# Editing a nanobody against an SprT-like domain-containing protein

The target was an SprT-like domain-containing protein from Gammaproteobacteria.

Target sequence, possibly a single domain of the protein: MKLNDFEVLVSKPVYEKLVVEYGFLKQWRIDFDHAKKRAGMCQLEGKKISLSRHHISQNSVEMVTDTLLHEYAHAIAFELYQERGHGIVWQKIALTIGAKPKATGRFNLPDAPWALVHQCPKSKNIELLAYRYRRNKKITQFFLIGKPETKGELQYLSRDEYEAHLFLKSQTS

Starting nanobody, numbered sequentially along the chain rather than by an antibody scheme: QVQLVESGGGLVQVGGSLRLSCVVSGSTISGHPIGWYRQAPGKRREMVADILPDDSLLYAGSVKGRFTISRDNAKKTSYLQMNNVKPEDTGVYYCRLVKGDQYWGQGTQVTVSS

A model of the two together, with the target as the first chain:
Amino acid sequence: MKLNDFEVLVSKPVYEKLVVEYGFLKQWRIDFDHAKKRAGMCQLEGKKISLSRHHISQNSVEMVTDTLLHEYAHAIAFELYQERGHGIVWQKIALTIGAKPKATGRFNLPDAPWALVHQCPKSKNIELLAYRYRRNKKITQFFLIGKPETKGELQYLSRDEYEAHLFLKSQTS
Amino acid sequence: QVQLVESGGGLVQVGGSLRLSCVVSGSTISGHPIGWYRQAPGKRREMVADILPDDSLLYAGSVKGRFTISRDNAKKTSYLQMNNVKPEDTGVYYCRLVKGDQYWGQGTQVTVSS
């Protein structure tokens, strides 16, 4: 959708519906960011919802509305129940307000090209830790939290290399 | 205008039971979140149990299986049945209604003694 249409088509209708029951939402603010790997974020202590301009520009009114409702569900869960994350409280609130009760939505963002992995030097097993848009050139100085002996065992694979590893693993198990 | 009045608190022995009541005046309760919170001395107020607008129930992990929340919409009353009480259940119990604003009662003291 066009960013200029966001307020009229998404933000205002959602806010006016929710604020009737959840008056504390009057204290919350919406801003925009340039995130490529997330659609939105809820900053609980700052009472702020941030939405990706990339997500808004590349997705339908329906998908952008679901993203905003997802973030409002976090605000409501925090304000009423002091709950964080996507647990059962968030899920129930999400259903109540018409958001999908899933931690992530499907949206049009580029895939992160790098897989950060840990490879055990003995078994050669590879564990995915995260996908990244950028590599850390000093990755050999890092280790798994609580396991300093893993220093130098972290590396990046391209997404294609990692997926090729998963295919080979599925053939041998 | 909207008022919540808790009752049923008191002294109870470990393993005993109490039933708390919250009577709401000046508003309906059907379709609105209503629940119970508690505050022990020196601690923050915490959720004990809540009824969501779709009538689904939330419980704190520490009370699940021991406490039961219910409501009677016609009587504008919420109930908290406290069974098998423990020393850590001691505190002031507050009723809360969410209807635009958050409305709180003045609280009722529950003291669990050995």
């Amino acid at each position: 959708m066009k960013l200029n249409d966001f307020e009229v088509l998404v933000s205002k209708p959602v806010y006016e519906k929710l604020v009737v029951e959840y008056g504390f939402l009057k204290q919350w603010r919406i801003d925009f960011d340039h995130a490529k790997k997330r659609a939105g974020m809820c900053q609980l202590e700052g009472k702020k919802i941030s939405l990706s301009r990339h997500h808004i520009s590349q997705n339908s009114v329906e998908m952008v509305t679901d993203t905003l409702l997802h973030e409002y569900a976090h605000a409501i869960a925090f304000e009423l129940y002091q709950e964080r994350g996507h647990g059962i409280v968030w899920q129930k609130i999400a259903l109540t307000i018409g958001a999908k009760p899933k931690a992530t939505g499907r949206f049009n963002l580029p895939d992160a090209p790098w897989a950060l992995v840990h490879q055990c030097p003995k078994s050669k097993n590879i564990e995915l830790l995260a996908y990244r848009y950028r590599r850390n050139k000093k990755i050999t100085q890092f280790f798994l939290i609580g396991k300093p002996e893993t220093k130098g065992e972290l590396q990046y694979l391209s997404r294609d290399e990692y997926e090729a590893h998963l295919f080979l693993k599925s053939q041998t198990s | 205008q909207v008022q919540l009045v808790e009752s049923g608190g008191g002294l109870v022995q470990v393993g005993g039971s109490l039933r708390l009541s919250c009577v709401v005046s000046g508003s309906t309760i059907s379709g609105h979140p209503i629940g119970w919170y508690r505050q022990a001395p020196g601690k923050r107020r915490e959720m004990v149990a809540d009824i969501l607008p779709d009538d689904s129930l939330l419980y704190a992990g520490s009370v699940k299986g021991r406490f039961t929340i219910s409501r009677d919409n016609a009587k504008k009353t919420s109930y908290l049945q406290m069974n098998n009480v423990k020393p850590e259940d001691t505190g002031v119990y507050y009723c809360r209604l969410v209807k635009g604003d958050q409305y709180w009662g003045q609280g009722t003291q529950v003291t669990v003694s050995s």

Every structure and every verdict on binding here is a prediction from a modelled interface, not a measurement.

## CDR3 and CDR2 beside the target's Leu80 and Tyr81

Round 1 made the edit Val98Lys in the nanobody's CDR3, where the valine rested against the target's Tyr22 and Leu80. Predicted binding was sharply reduced. The variant could not be placed on the target with any confidence, so it offered no new contacts to inspect. Probably a long, charged side chain was a poor substitute for a compact, nonpolar one, since burying a charge between an aromatic ring and a leucine is costly. The starting design remained the parent, the best design so far and the base for the next edit.

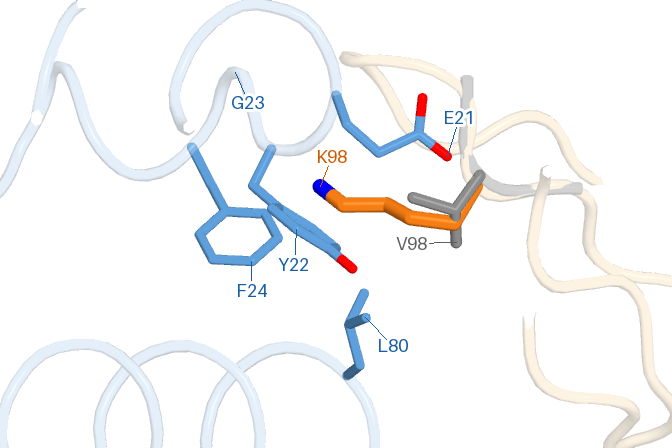
Val98Lys near the target's Glu21, Tyr22, Gly23, Phe24 and Leu80, with the old side chain in gray, the new one in orange and target residues in blue. The close-ups each come from a single predicted structure, whose polar contacts are dashed; the text follows the consensus of the predictions, so the two can differ.

Round 2 tried Leu58Phe in CDR2. The leucine lay against the target's Tyr81, Val89 and Lys92. Predicted binding was essentially unchanged. The phenylalanine kept only the contact with Val89, which suggested that this spot could tolerate a larger hydrophobic group but had no particular use for a ring. The parent kept its leucine.

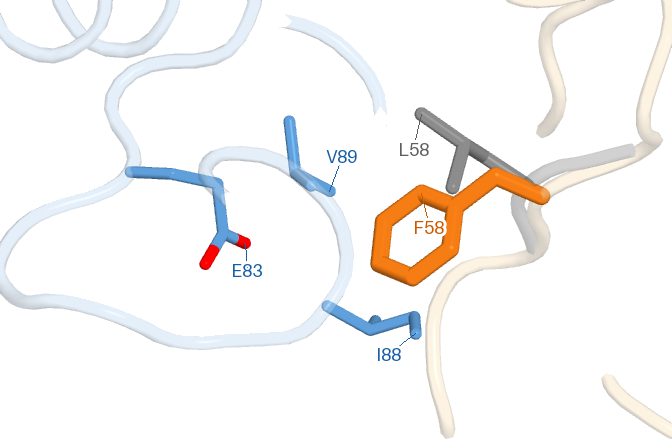
Leu58Phe with the target's Glu83, Ile88 and Val89.

In round 3 the edit was Leu57Ile, at a neighbouring CDR2 residue that only grazed the target's Lys92. The modelled interaction was about as strong as before. Isoleucine grazed Lys92 in the same way, so the side chain probably contributed little in either form. Elsewhere, the nanobody's framework residue Met47 came against the target's Tyr81 while CDR2's Leu52 left it, and framework Tyr37 lost its hydrogen bond to the backbone of the target's Leu80. The edit was not carried forward.

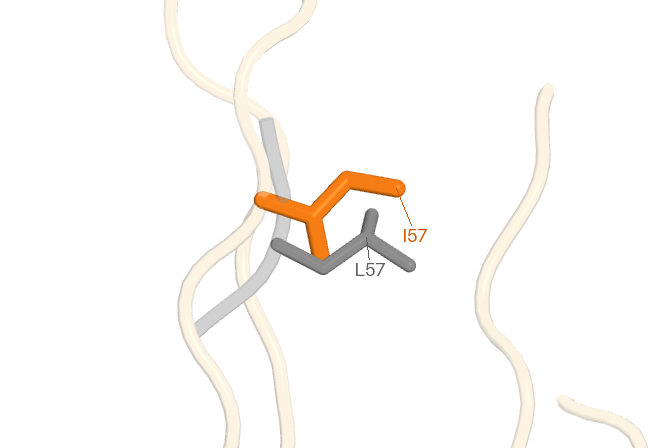
Leu57Ile, with no target residue near enough to be drawn.

## CDR3 and the target's Val19 to Gly23 stretch

Round 4 introduced Gly100Leu in CDR3. The glycine's backbone formed hydrogen bonds with the backbone of the target's Glu21 and Gly23. This variant was predicted to bind far worse, and no reliable bound arrangement emerged. Backbone hydrogen bonds need close, well-aligned chains, and the leucine may have disturbed that approach, but there were no contacts to confirm the idea. The parent stayed as it was.

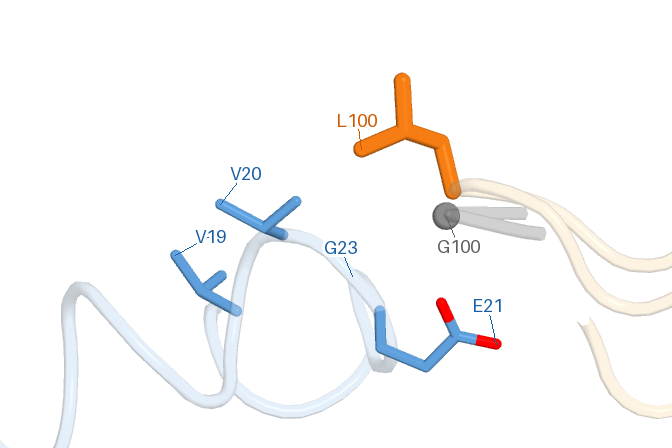
Gly100Leu with the target's Val19, Val20, Glu21 and Gly23.

Round 5 replaced the same glycine, with the same backbone bonds, through Gly100Tyr. Predicted binding was improved. The tyrosine preserved the bonds to the target's Glu21 and Gly23 and added packing against Val19 and Gly23. A target glycine has no side chain and leaves its backbone exposed, offering a surface on which a flat ring can lie. That could explain why tyrosine suited a position where the branched leucine had not: shape seemed to matter more than bulk. This variant became the parent.

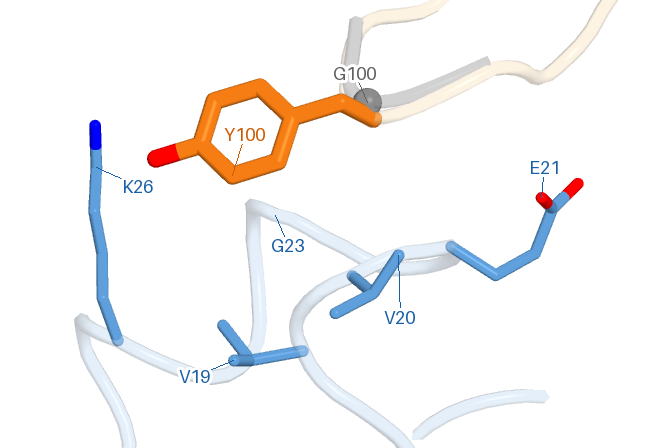
Gly100Tyr with the target's Val19, Val20, Glu21, Gly23 and Lys26.

## Polar contacts at the target's Leu80 and Tyr81

Round 6 turned to CDR2 with Asp50Phe. The aspartate both touched the target's Tyr81 and formed a hydrogen bond with it. The edit was predicted to weaken binding severely, and the model found no trustworthy way to seat the variant. A carboxylate is a good acceptor for a tyrosine hydroxyl, whereas phenylalanine cannot make such a bond and takes up more room. Either difference could have contributed, and the edit was dropped.

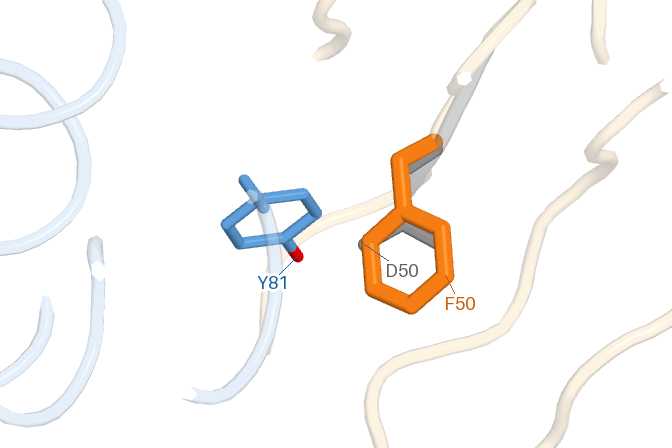
Asp50Phe beside the target's Tyr81.

Round 7 tested Asp50Leu, exchanging that partner of the target's Tyr81 for a residue closer to it in size and shape. The modelled interaction became much weaker, again without a dependable placement. With hydrophobic residues of two sizes faring so poorly, the missing polar group was a likelier cause than crowding alone. Asp50 stayed in the parent.

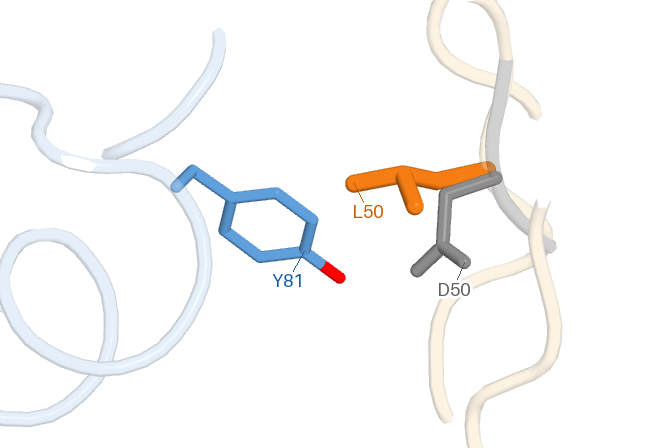
Asp50Leu beside the target's Tyr81.

The edit in round 8 was Arg96Leu, at the base of CDR3. The arginine lay against the target's Leu80 and formed a hydrogen bond to its backbone. Predicted binding fell steeply, and the variant's position on the target was left uncertain. Arginine offers both a long stem for packing and a tip that donates hydrogen bonds. Leucine could imitate some of the packing but none of the bonding, which probably accounted for much of the loss. The arginine was retained.

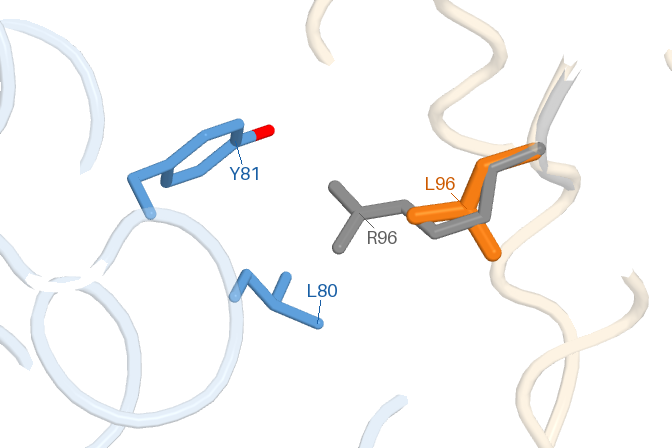
Arg96Leu with the target's Leu80 and Tyr81.

## CDR3 near the target's Glu21 and Lys26

Round 9 made Lys99Ser in CDR3, where the lysine only brushed the target's Glu21. The edit made no real difference to predicted binding. Serine brushed Glu21 just as lightly. Although a lysine near a glutamate might suggest a salt bridge, none had been modelled, so removing the charge apparently cost little. The parent was left alone.

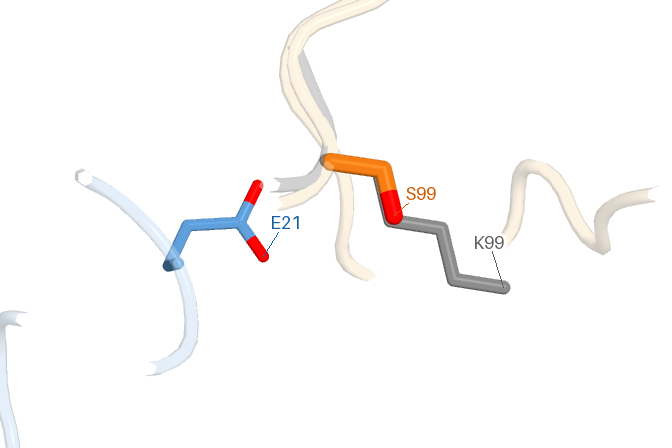
Lys99Ser near the target's Glu21.

Round 10 brought Tyr100Lys. The parent's tyrosine packed against the target's Val19 and Gly23, and its backbone bonded to Glu21 and Gly23. This edit was predicted to impair binding greatly. The backbone bonds survived, but the ring's packing vanished and the new lysine sat close to the target's Lys26. The nanobody's Val98 also lost contact with the target's Tyr22. Repulsion between the two positive charges, together with the lost packing, was the likely cause, and intact backbone bonds did not make up for it. Tyr100 was kept.

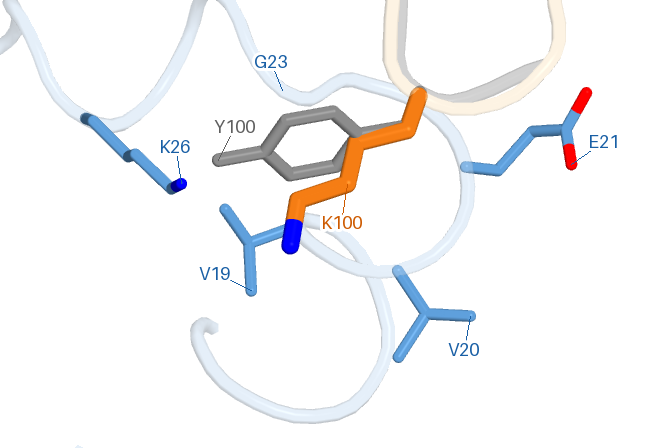
Tyr100Lys with the target's Val19, Val20, Glu21, Gly23 and Lys26.

## CDR2 and CDR1 around the target's Tyr81

Round 11 returned to CDR2 with Leu58Ile, at the leucine that touched the target's Tyr81, Val89 and Lys92. The variant was predicted to bind better. Isoleucine kept the contacts with Tyr81 and Val89 and gave up the one with Lys92, so the contacts alone did not explain the gain. Isoleucine branches closer to the backbone than leucine or phenylalanine does, and it may have fitted this nonpolar patch more snugly or steadied the local strand. It was carried into the new parent.

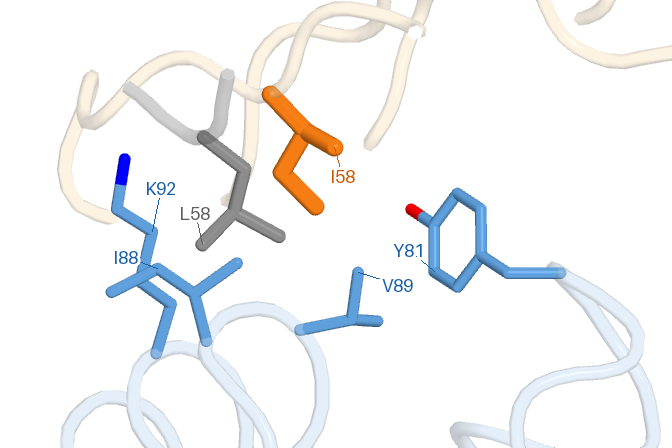
Leu58Ile with the target's Tyr81, Ile88, Val89 and Lys92.

Round 12 moved to CDR1 with Pro33His. The proline made only glancing contact with the target's Glu21, Tyr22 and Tyr81. The modelled interaction grew stronger. Histidine formed hydrogen bonds with both target tyrosines and packed against them and Leu80. Its ring carries nitrogens able to donate and accept hydrogen bonds, which probably let it link the target's Tyr22 loop to the helix bearing Tyr81 as proline could not.

Contacts in CDR2 shifted too: the nanobody's Leu52 gained the target's Ile93 and left Tyr81 and Thr96, and the nanobody's Asp54 also stopped packing against Thr96. The His33 variant became the parent.

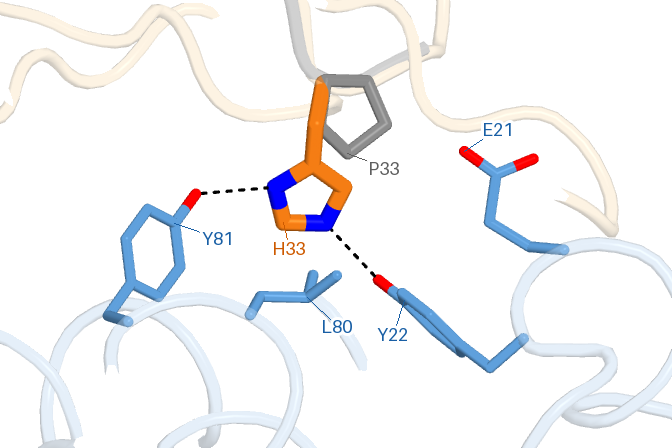
Pro33His with the target's Glu21, Tyr22, Leu80 and Tyr81.

## Residues facing the target's Leu80 and Lys92

Round 13 tried Arg96Tyr, at the CDR3 arginine that packed against the target's Leu80 and bonded to its backbone. Predicted binding was reduced. The tyrosine made neither contact and only skimmed the target's Tyr81. The nanobody's His33 also stopped packing against Tyr81, although its Asp54 regained contact with the target's Thr96. Tyrosine can donate a hydrogen bond, but its rigid ring probably could not reach the acceptor that the flexible arginine found. As with leucine earlier, the replacement appeared unable to do both of arginine's jobs, and it was discarded.

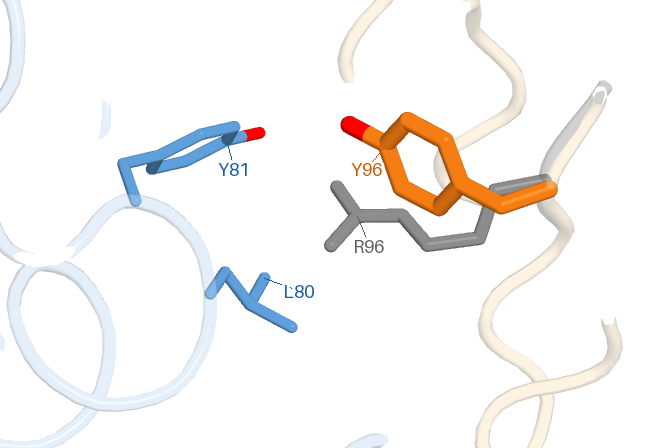
Arg96Tyr with the target's Leu80 and Tyr81.

Round 14 repeated Leu57Ile in the current parent, where the backbone of this CDR2 residue now formed a hydrogen bond to the target's Lys92. Predicted binding held roughly level. Isoleucine made the same bond, and the nanobody's Asp54 picked up packing against the target's Thr96. A bond made by the backbone can survive a modest change of side chain, which likely explained the indifference. The parent kept Leu57.

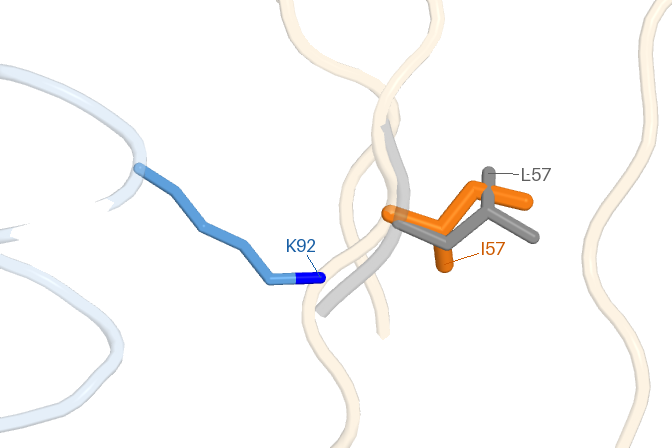
Leu57Ile near the target's Lys92.

Round 15 made Val98Thr in CDR3, where the valine now packed only against the target's Leu80. The edit was predicted to weaken binding. Threonine still touched Leu80, as might be expected of a residue with nearly the same shape. However, it put a hydroxyl in place of a methyl group and gained no hydrogen bond to the target in return. Together with the lysine in round 1, this suggested that the position preferred a nonpolar side chain. Val98 was retained.

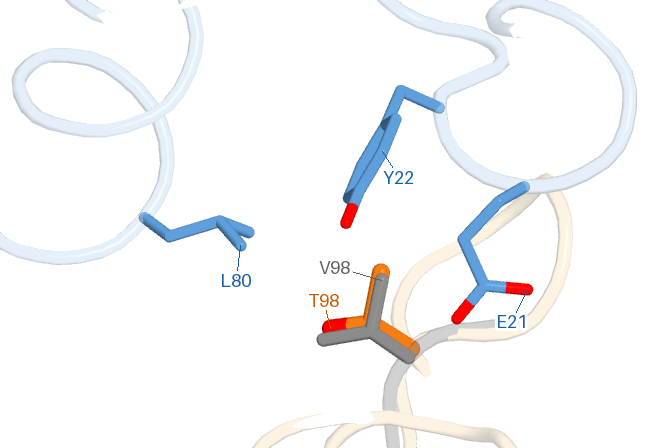
Val98Thr with the target's Glu21, Tyr22 and Leu80.

## What the target wants from a binder

The best design came from round 12 and carried Pro33His, Leu58Ile and Gly100Tyr. It was predicted to bind far better than the starting nanobody, and its interface was modelled with confidence.

Final sequence: QVQLVESGGGLVQVGGSLRLSCVVSGSTISGHHIGWYRQAPGKRREMVADILPDDSLIYAGSVKGRFTISRDNAKKTSYLQMNNVKPEDTGVYYCRLVKYDQYWGQGTQVTVSS

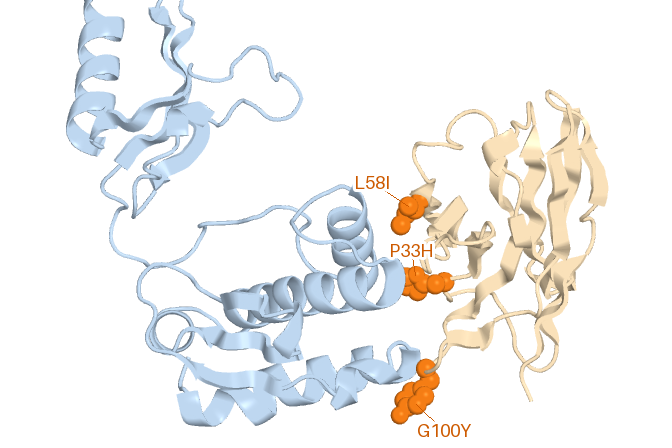
The whole final complex, with the target in pale blue, the nanobody in pale orange and the side chains that differ from the start as orange spheres.

The predictions favored a binder that surrounded the target's Leu80 and Tyr81 with both packing and well-placed hydrogen bonds. On the nanobody, that meant an aspartate at position 50 bonding to Tyr81, an arginine at 96 reaching the Leu80 backbone, and a histidine at 33 bridging Tyr22 and Tyr81. Compact nonpolar side chains completed this region: valine at 98 against Leu80, and isoleucine at 58 against Tyr81 and Val89.

Along the target's Val19 to Gly23 stretch, the predictions favored tyrosine at nanobody position 100. It combined backbone pairing with ring packing, and in the final model it also formed a hydrogen bond to the target's Lys26. The nanobody's His32 bonded to the target's Glu21, and its residues 52 to 54 met the target's Lys92, Ile93 and Thr96, but these were never edited, so their preferences remained untested. Nanobody positions 57 and 99 tolerated the substitutions tried.

The predictions argued against hydrophobic replacements for the nanobody's Asp50, leucine or tyrosine in place of its Arg96, and polar or charged residues at its position 98. At position 100 they disfavored both leucine and lysine, the latter placing a positive charge beside the target's Lys26.